The target is an alkylhydroperoxidase from Hyphomicrobiales.

Target sequence: MYADDYDVTIKDIQSTMGGVPSFVKQFPKAGLPGAWAEVKAIELSDKTALPPKVKSLISLAVAAQIPCNYCIWSDTRDAKRAGATEEEIQEAVAMSALTRHWSTIFNGMQVDFATFKKEMGGQ

Starting binder sequence: SNMTPEEAARKKRRLIAAADEVDDDPGGPDAARLRREIRRLIRELDAYHGTNSLRLRYAAYMQ

Co-folded model of the target and the binder:
């Protein structure tokens, strides 16, 4: 039963990615069909609310924080293929850095959250 | 589509390679031919998968 699901998944990965990368074969067999289904439904799907360029730039911003060099390489390539400019890619990374900067400041200075919400919302 | 998964894989590898070749030399003598090939491969693969996924994910080549 899951052998059939696994085999179907491998063939689908093969046709979708152009081959089956070795890291896929290192993935636990029981979990692979579910993991691949999520990639298809969210990352690869044309039915999501977000278009591919936006999804790739979001993923890039997250990857820069982790950091994940596999993800950064892949997300940058995907973003460019989806039409992102070099400037847009730089700005996605800059937004990641800005969020990190202010997170460090707010938490480090122990900014009162209720006061923050009032002052930022009341302006 | 009557394409096998192996044929789809080959076409996907070709799509990736053609896109990389265009990216390396966008104004080169082969660029127009390569872009036509890329668009054809996108149509074939999207038909095989029953999606518009590659058309959107490779929007840079769909001009």
């Amino acid at each position: 039963m899951y052998a059939d699901d696994y085999d179907v998944t491998i063939k689908d990965i093969q046709s979708t990615m152009g081959g089956v990368p070795s890291f896929v074969k290192q993935f636990p067999k029981a979990g692979l069909p579910g993991a691949w289904a999520e990639v298809k439904a969210i990352e690869l799907s044309d039915k999501t609310a977000l278009p591919p360029k936006v999804k790739s730039l979001i993923s890039l911003a997250v990857a820069a924080q982790i950091p994940c060099n596999y993800c950064i390489w892949s997300d940058t390539r995907d973003a460019k293929r989806a039409g992102a400019t070099e400037e847009e890619i730089q700005e996605a990374v800059a937004m990641s850095a800005l969020t990190r900067h202010w997170s460090t400041i707010f938490n480090g200075m122990q900014v009162d959250f209720a006061t923050f919400k009032k002052e930022m919302g009341g302006q | 589509s009557n394409m096998t998964p192996e044929e789809a894989a080959r076409k996907k590898r070709r799509l990736i390679a053609a896109a990389d070749e265009v990216d390396d030399d966008p104004g080169g003598p082969d660029a127009a031919r390569l872009r036509r090939e890329i668009r054809r491969l996108i149509r074939e693969l999207d038909a095989y998968h029953g999606t518009n996924s590659l058309r959107l994910r490779y929007a840079a080549y769909m001009q």

Every structure and outcome described here is a computational prediction, and none comes from a binding experiment.

## Round 1: Y61F

The binder mutation Y61F reduces predicted binding. In the starting design, Y61 lies in the binder's terminal loop and rests against target R81, whereas phenylalanine only grazes that arginine. Binder D23 gains a salt bridge to target R81, but binder Y48 loses touch with target S15. Since the two rings differ only by a hydroxyl, that group may help seat the tyrosine. The starting design remains the baseline.

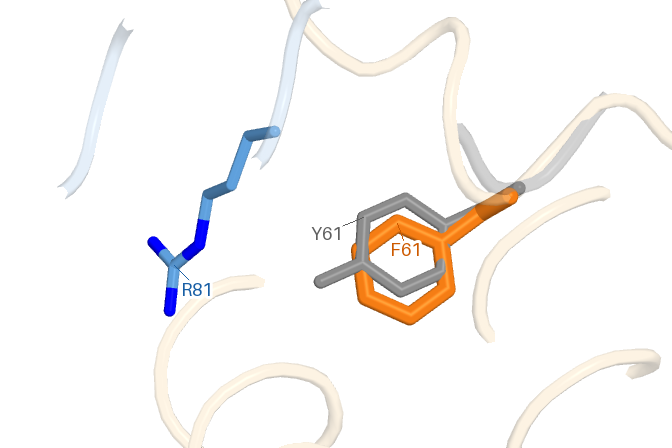
Y61F beside target R81, with the old side chain in gray, the new one in orange and target residues in blue. Only one of the repeated predictions is pictured each time, with dashes for its possible hydrogen bonds; the text counts only contacts that most of the models share.

## Round 2: D20P

With D20P, the binder is much less likely to bind, by the model. D20, in its first helix, forms salt bridges with target R77 and R81, and the variant cannot be placed reliably on the target. Proline removes the charge and also interrupts helical hydrogen bonding, so either effect could be responsible.

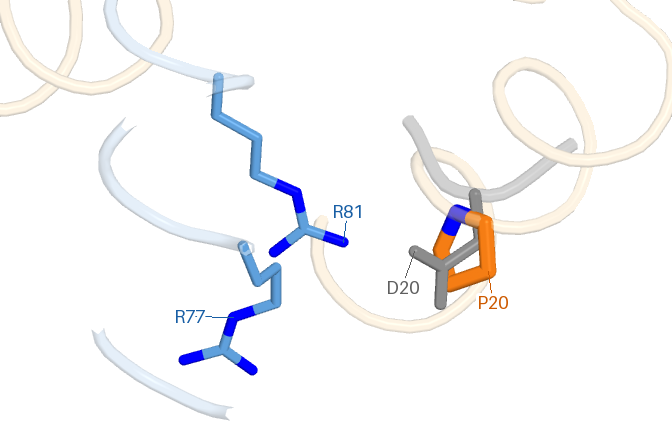
D20P with target R77 and R81.

## Round 3: K12I

K12I comes out far behind in the prediction. From the first helix, binder K12 hydrogen-bonds to the backbone of target T16 and lies along target M17 and G18, where a helix gives way to a loop. The variant has no dependable binding geometry. Isoleucine is shorter, branched and has no side-chain donor, so it probably cannot replace the lysine's reach or polar tip.

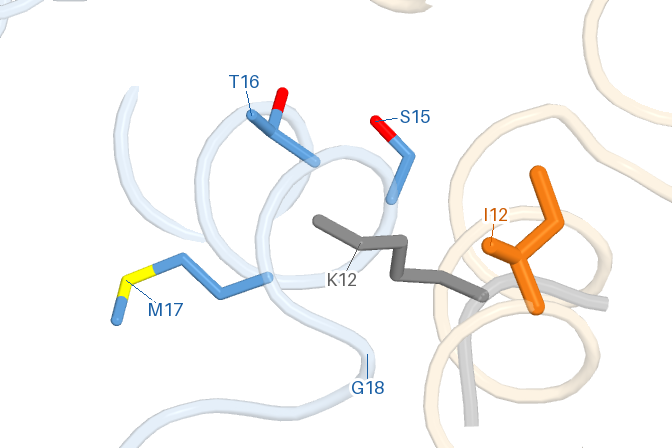
K12I, overlaid on the baseline's pose, with target S15, T16, M17 and G18.

## Round 4: H49S/N52V

The double mutation H49S/N52V ranks worse than the baseline. H49, in the binder's second helix, leans on target S15 and T16, while N52, in the third, touches target D46 and hydrogen-bonds to it through the backbone. Serine offers less surface than histidine, and valine is a nonpolar neighbour for a carboxylate. The variant's placement is uncertain, however, and the two effects cannot be separated.

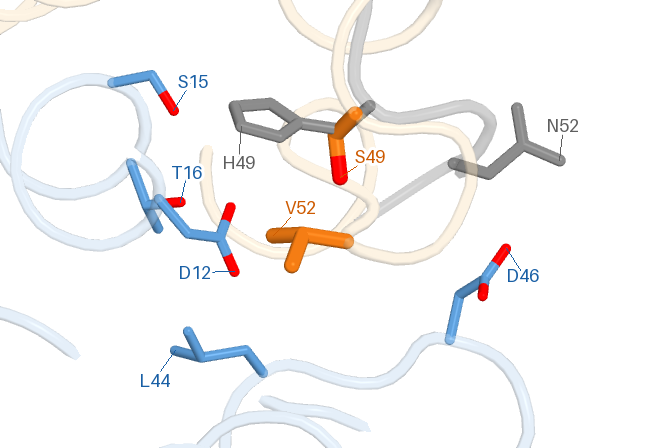
H49S/N52V, superimposed on the baseline's pose, with target D12, S15, T16, L44 and D46.

## Round 5: A9M/R13K

Under A9M/R13K, both in the binder's first helix, the modelled interface deteriorates. Methionine keeps the alanine's contacts with target Q14 and G18, but lysine only brushes target G18 and loses the arginine's hydrogen bond to its backbone. Binder A8 and Y48 also part from target S15, and binder H49 from target T16. The missing bond could explain this loosening, as could the methionine's extra bulk.

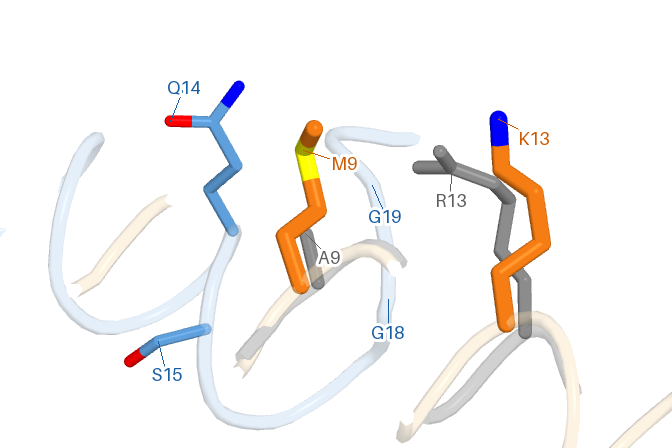
A9M/R13K with target Q14, S15, G18 and G19.

## Round 6: K12E

Predicted binding is reduced by K12E. The model finds no convincing arrangement once binder K12 and its hydrogen bond to the target T16 backbone are gone. Carbonyls at the end of a helix generally suit a positively charged donor, which glutamate is not. Together with K12I, this suggests that a flexible or polar side chain alone is insufficient.

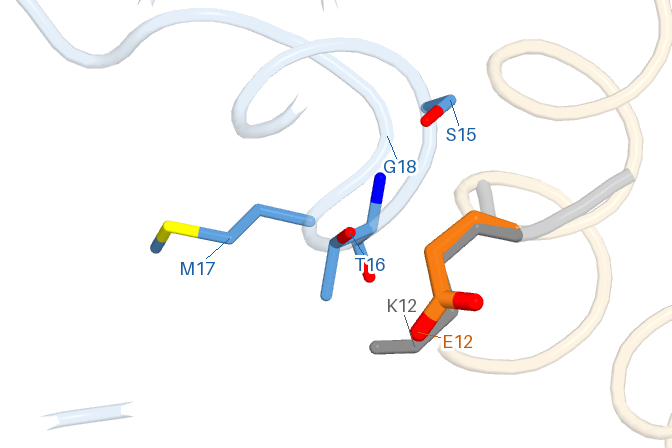
K12E with target S15, T16, M17 and G18.

## Round 7: E6H/I16V

E6H/I16V leaves predicted binding essentially unchanged. Both positions lie in the binder's first helix and make only glancing contacts. Position 6 goes from skimming target K11 and Q14 to Q14 alone, and position 16 from target M17, R77 and R81 to R81 alone. Binder D20 loses its salt bridge to target R77, which hints that this pairing is dispensable. Neither mutation is kept.

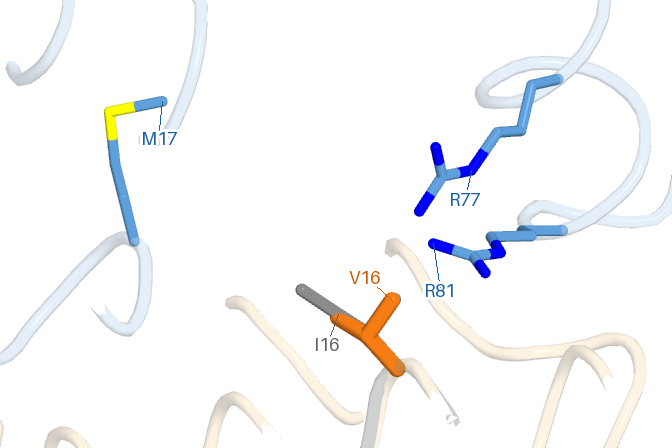
I16V with target M17, R77 and R81.

## Round 8: K12I/A60Y

The pair K12I/A60Y ranks far worse, and the model cannot settle on a complex. In the baseline, A60 of the binder's terminal loop nestles against target R81, and their backbones are hydrogen-bonded. Tyrosine might crowd this close approach, but K12I alone already causes a large drop, so the round shows only that A60Y does not rescue it.

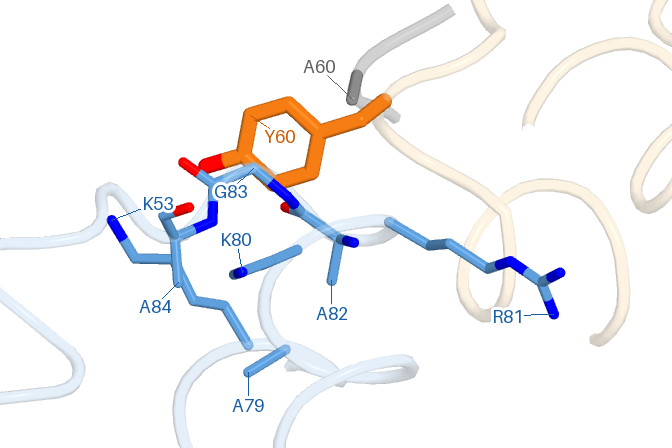
A60Y, placed on the baseline's pose, with target K53 and the stretch from A79 to A84.

## Round 9: P5A/I16M

P5A/I16M comes out ahead in the prediction and becomes the new baseline. Near the start of the binder's first helix, A5 retains the proline's light contacts with target K11 and S15 and adds one with Q14. Binder M16 still skims target M17 and R81, though no longer R77. Such faint changes hardly explain the gain. Alanine and methionine both favor helices, which may help, but neither mutation can be credited alone.

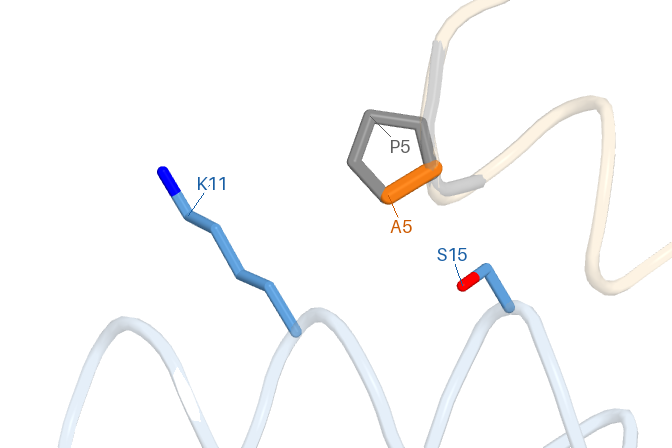
P5A with target K11 and S15.

## Round 10: A9I/Y58V

By the model, A9I/Y58V makes the binder far less likely to bind. Binder A9 sits close to target Q14 and G18, while Y58, in the third helix, lies against target R81 and hydrogen-bonds to it. The variant yields no trustworthy placement. Valine cannot supply the tyrosine's ring or hydroxyl, and both new residues are β-branched, which helices tend to disfavor. Either mutation could account for the drop.

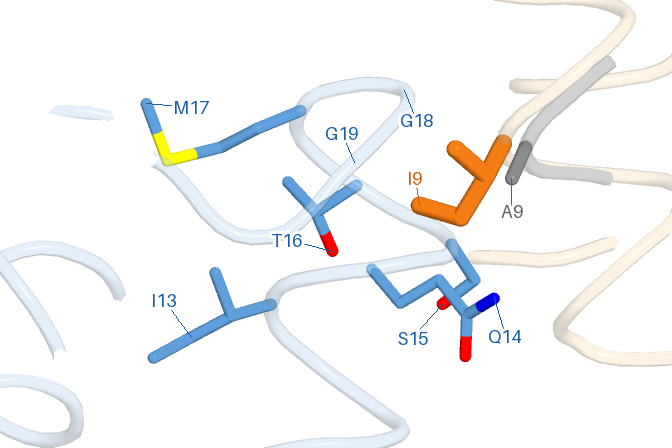
A9I, overlaid on the baseline's pose, with target residues I13 through G19.

## Round 11: A5V

The modelled interface improves with A5V. Where alanine only skims target K11, Q14 and S15, the binder's valine fits firmly against K11 and Q14. Although these target residues are polar, their side chains have hydrocarbon stems, and valine's additional methyl groups probably cover them better. This single mutation joins I16M in the baseline.

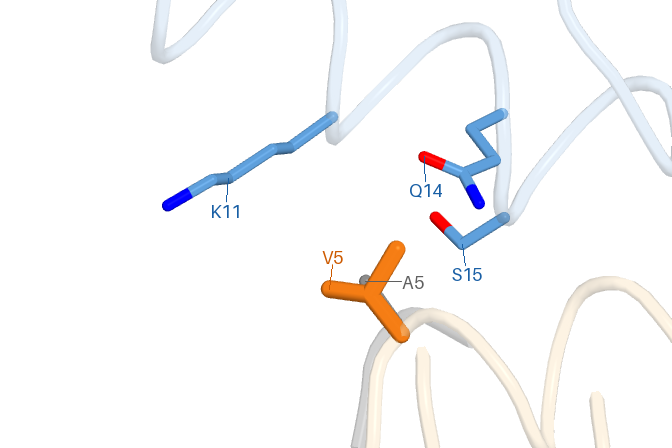
A5V with target K11, Q14 and S15.

## Round 12: E6I/Y48I

E6I/Y48I falls behind the baseline in the prediction. Binder E6 has only a slight contact with target Q14, and Y48, in the second helix, rests on target S15, but neither isoleucine holds a lasting contact. Binder V5 picks up target S15, while binder H49 loses target T16. The shorter reach at position 48 is a plausible cause, though it is not tested alone.

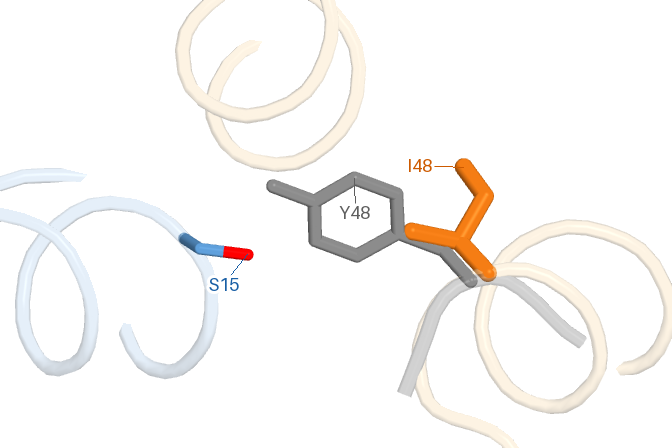
Y48I with target S15.

## Round 13: R40A/M62Y

Predicted binding is improved by R40A/M62Y, and both mutations enter the baseline. Neither position 40, in the binder's second helix, nor position 62, in its terminal loop, touches the target consistently before or after. The difference appears at binder H49, which now hydrogen-bonds to target S15 and T16 and gives up its packing contact with T16. An indirect adjustment of the binder seems likely, but the contacts do not reveal which mutation produces it.

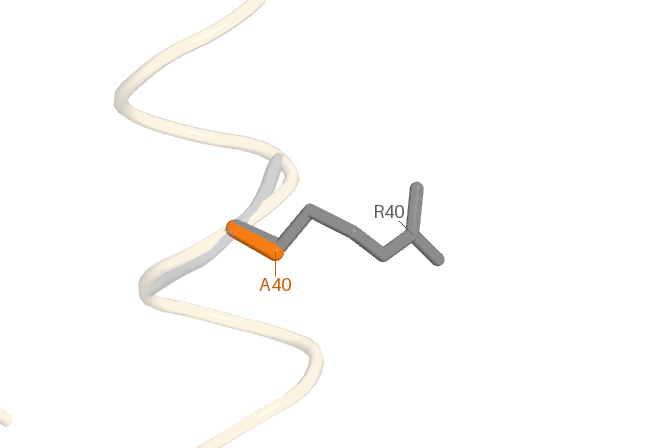
R40A, with no target residue near enough to be drawn.

## Round 14: K12Y

With K12Y the design ranks much worse, and its position on the target becomes uncertain. Tyrosine can donate a hydrogen bond, but its rigid, uncharged ring probably cannot follow binder K12 along target M17 and G18 to the T16 backbone. Branched, acidic and aromatic replacements have now all lost ground, suggesting that this site favors lysine's combination of slenderness, length and positive charge.

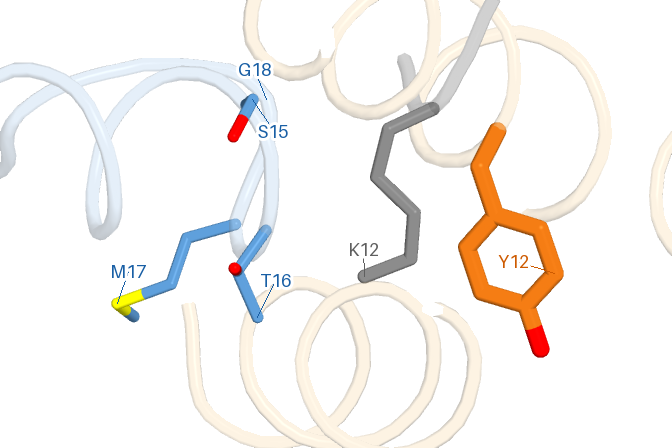
K12Y, superimposed on the baseline's pose, with target S15, T16, M17 and G18.

## Round 15: R57Y

R57Y sharply reduces predicted binding. In the binder's third helix, R57 lies against target L44 and P52 and shares a backbone hydrogen bond with target A82. Tyrosine preserves all of this, contacts target E43, and hydrogen-bonds to the E43 backbone and to target K55. Binder S53 also gains a bond to the target D46 backbone. These contacts do not explain the outcome, although the lost positive charge might matter near target acids such as D78.

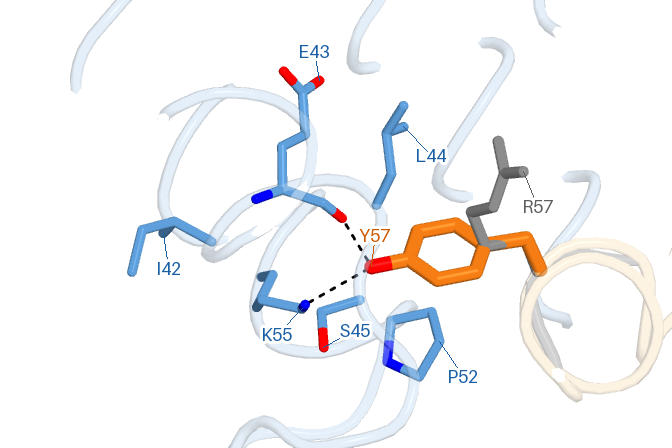
R57Y with target I42, E43, L44, S45, P52 and K55.

## Round 16: V5I/Y48N

The variant V5I/Y48N is considerably less likely to bind, by the model, which gives it no reliable orientation. Isoleucine enlarges the binder side chain facing target K11 and Q14, while asparagine removes the ring resting on target S15. As in round 12, replacing binder Y48 accompanies a decline, but crowding at position 5 cannot be excluded.

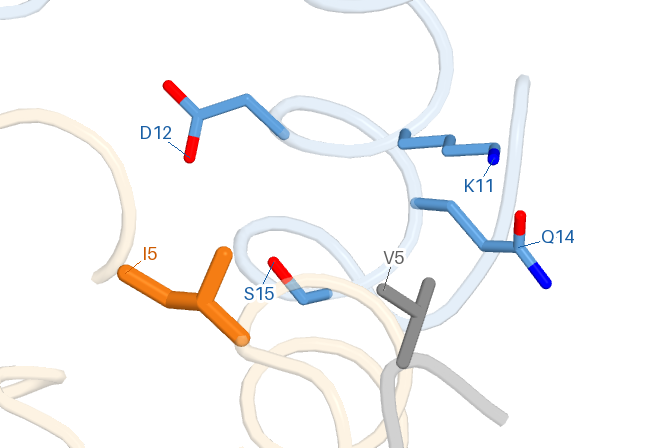
V5I, placed on the baseline's pose, with target K11, D12, Q14 and S15.

## Round 17: L56Q

L56Q ranks about level with the baseline. Glutamine occupies the leucine's place in the binder's third helix and makes the same contacts with target D46 and P52. This spot, between a charged residue and a nonpolar ring, appears to accept a medium-sized side chain of either polarity. The baseline keeps leucine.

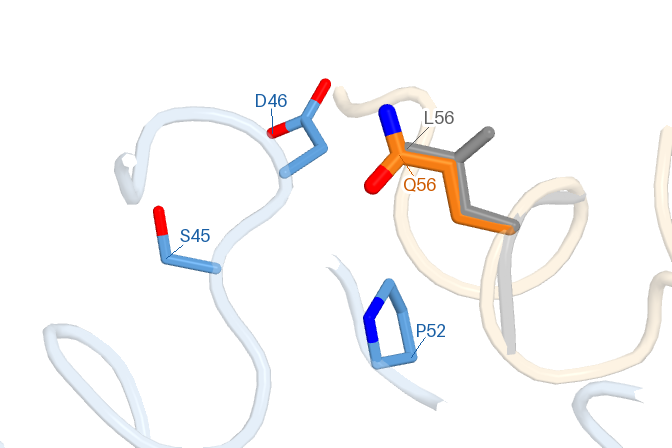
L56Q with target S45, D46 and P52.

## Round 18: Y58N

The modelled interface deteriorates with Y58N. Asparagine scarcely reaches target R81, losing both the tyrosine's hydrogen bond and its close fit. Binder K12 also trades its bond to the target T16 backbone for simple contact. New salt bridges, from binder D23 to target R81 and binder R57 to target D78, do not compensate. A long side chain with a ring and a polar tip seems to suit the target arginine better than a short amide.

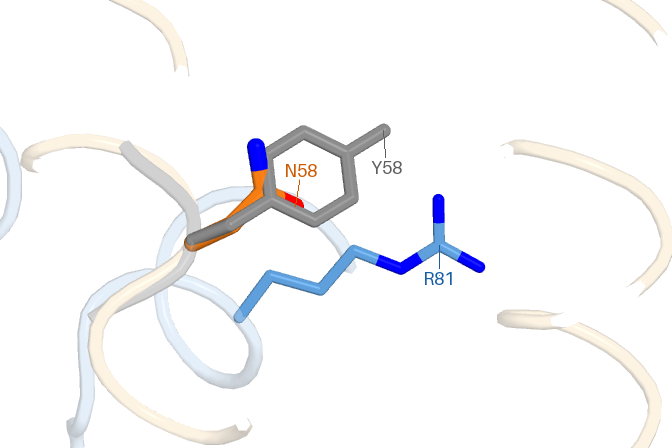
Y58N with target R81.

## Round 19: Y61W

Y61W comes out far behind in the prediction. Tryptophan rests against target R81 just as the binder's tyrosine does, so the contacts leave the drop unexplained. Since phenylalanine also ranks worse here, aromatic character alone appears insufficient, and tyrosine's particular shape or hydroxyl may matter.

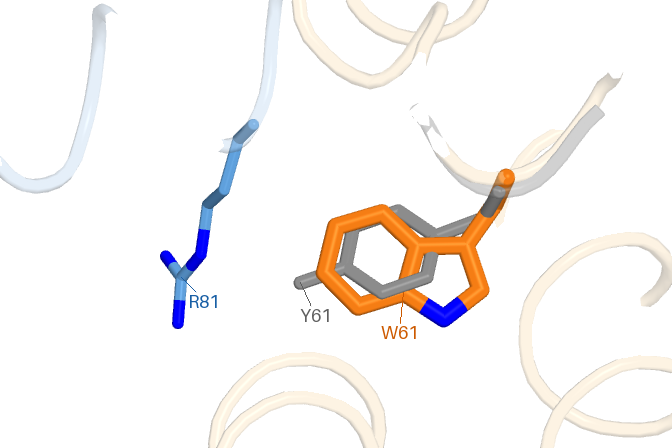
Y61W with target R81.

## What the predictions favor

The best design is the baseline reached in round 13, which carries P5V/I16M/R40A/M62Y relative to the start. It ranks far better than the starting design, and its interface is modelled with confidence.

Final binder sequence: SNMTVEEAARKKRRLMAAADEVDDDPGGPDAARLRREIRALIRELDAYHGTNSLRLRYAAYYQ

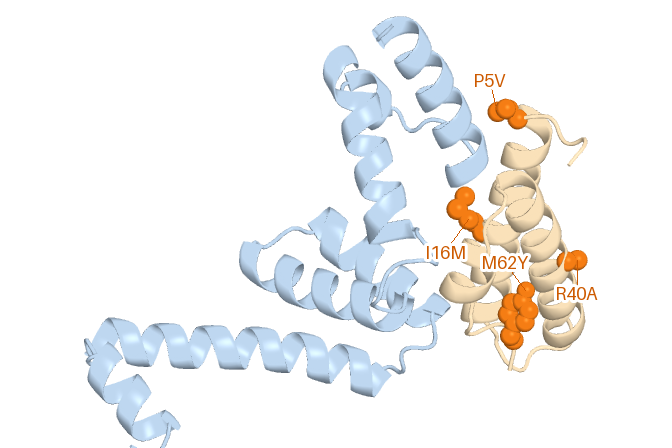
The final complex, with the target in pale blue, the binder in pale orange and side chains that differ from the start as orange spheres.

Along the target's K11 to G18 stretch, the predictions favor close packing and hydrogen bonds to the backbone. Binder K12, which bonds to target T16, is the best-supported requirement, and binder R13 makes a similar bond to target G18. Valine at binder position 5 covers target K11 and Q14 better than alanine. Binder A8, A9, Y48 and H49 complete the patch, although the evidence for keeping A9, R13, Y48 and H49 comes only from paired mutations.

Around target R81, the predictions favor tyrosines at binder positions 58 and 61. Binder D20 supplies a complementary charge, while the backbones of binder R57, A59 and A60 bond to target R81 and A82. Beside target L44, D46 and P52, binder N52 and S53 add hydrogen bonds, arginine is strongly preferred to tyrosine at position 57, and position 56 accepts leucine or glutamine.

The changes to avoid are replacing binder K12, putting proline at position 20, shortening Y58, and exchanging Y61 for another aromatic residue. Additional contacts do not guarantee better predicted binding, as R57Y shows, whereas mutations with no steady target contact, such as R40A/M62Y, can improve it.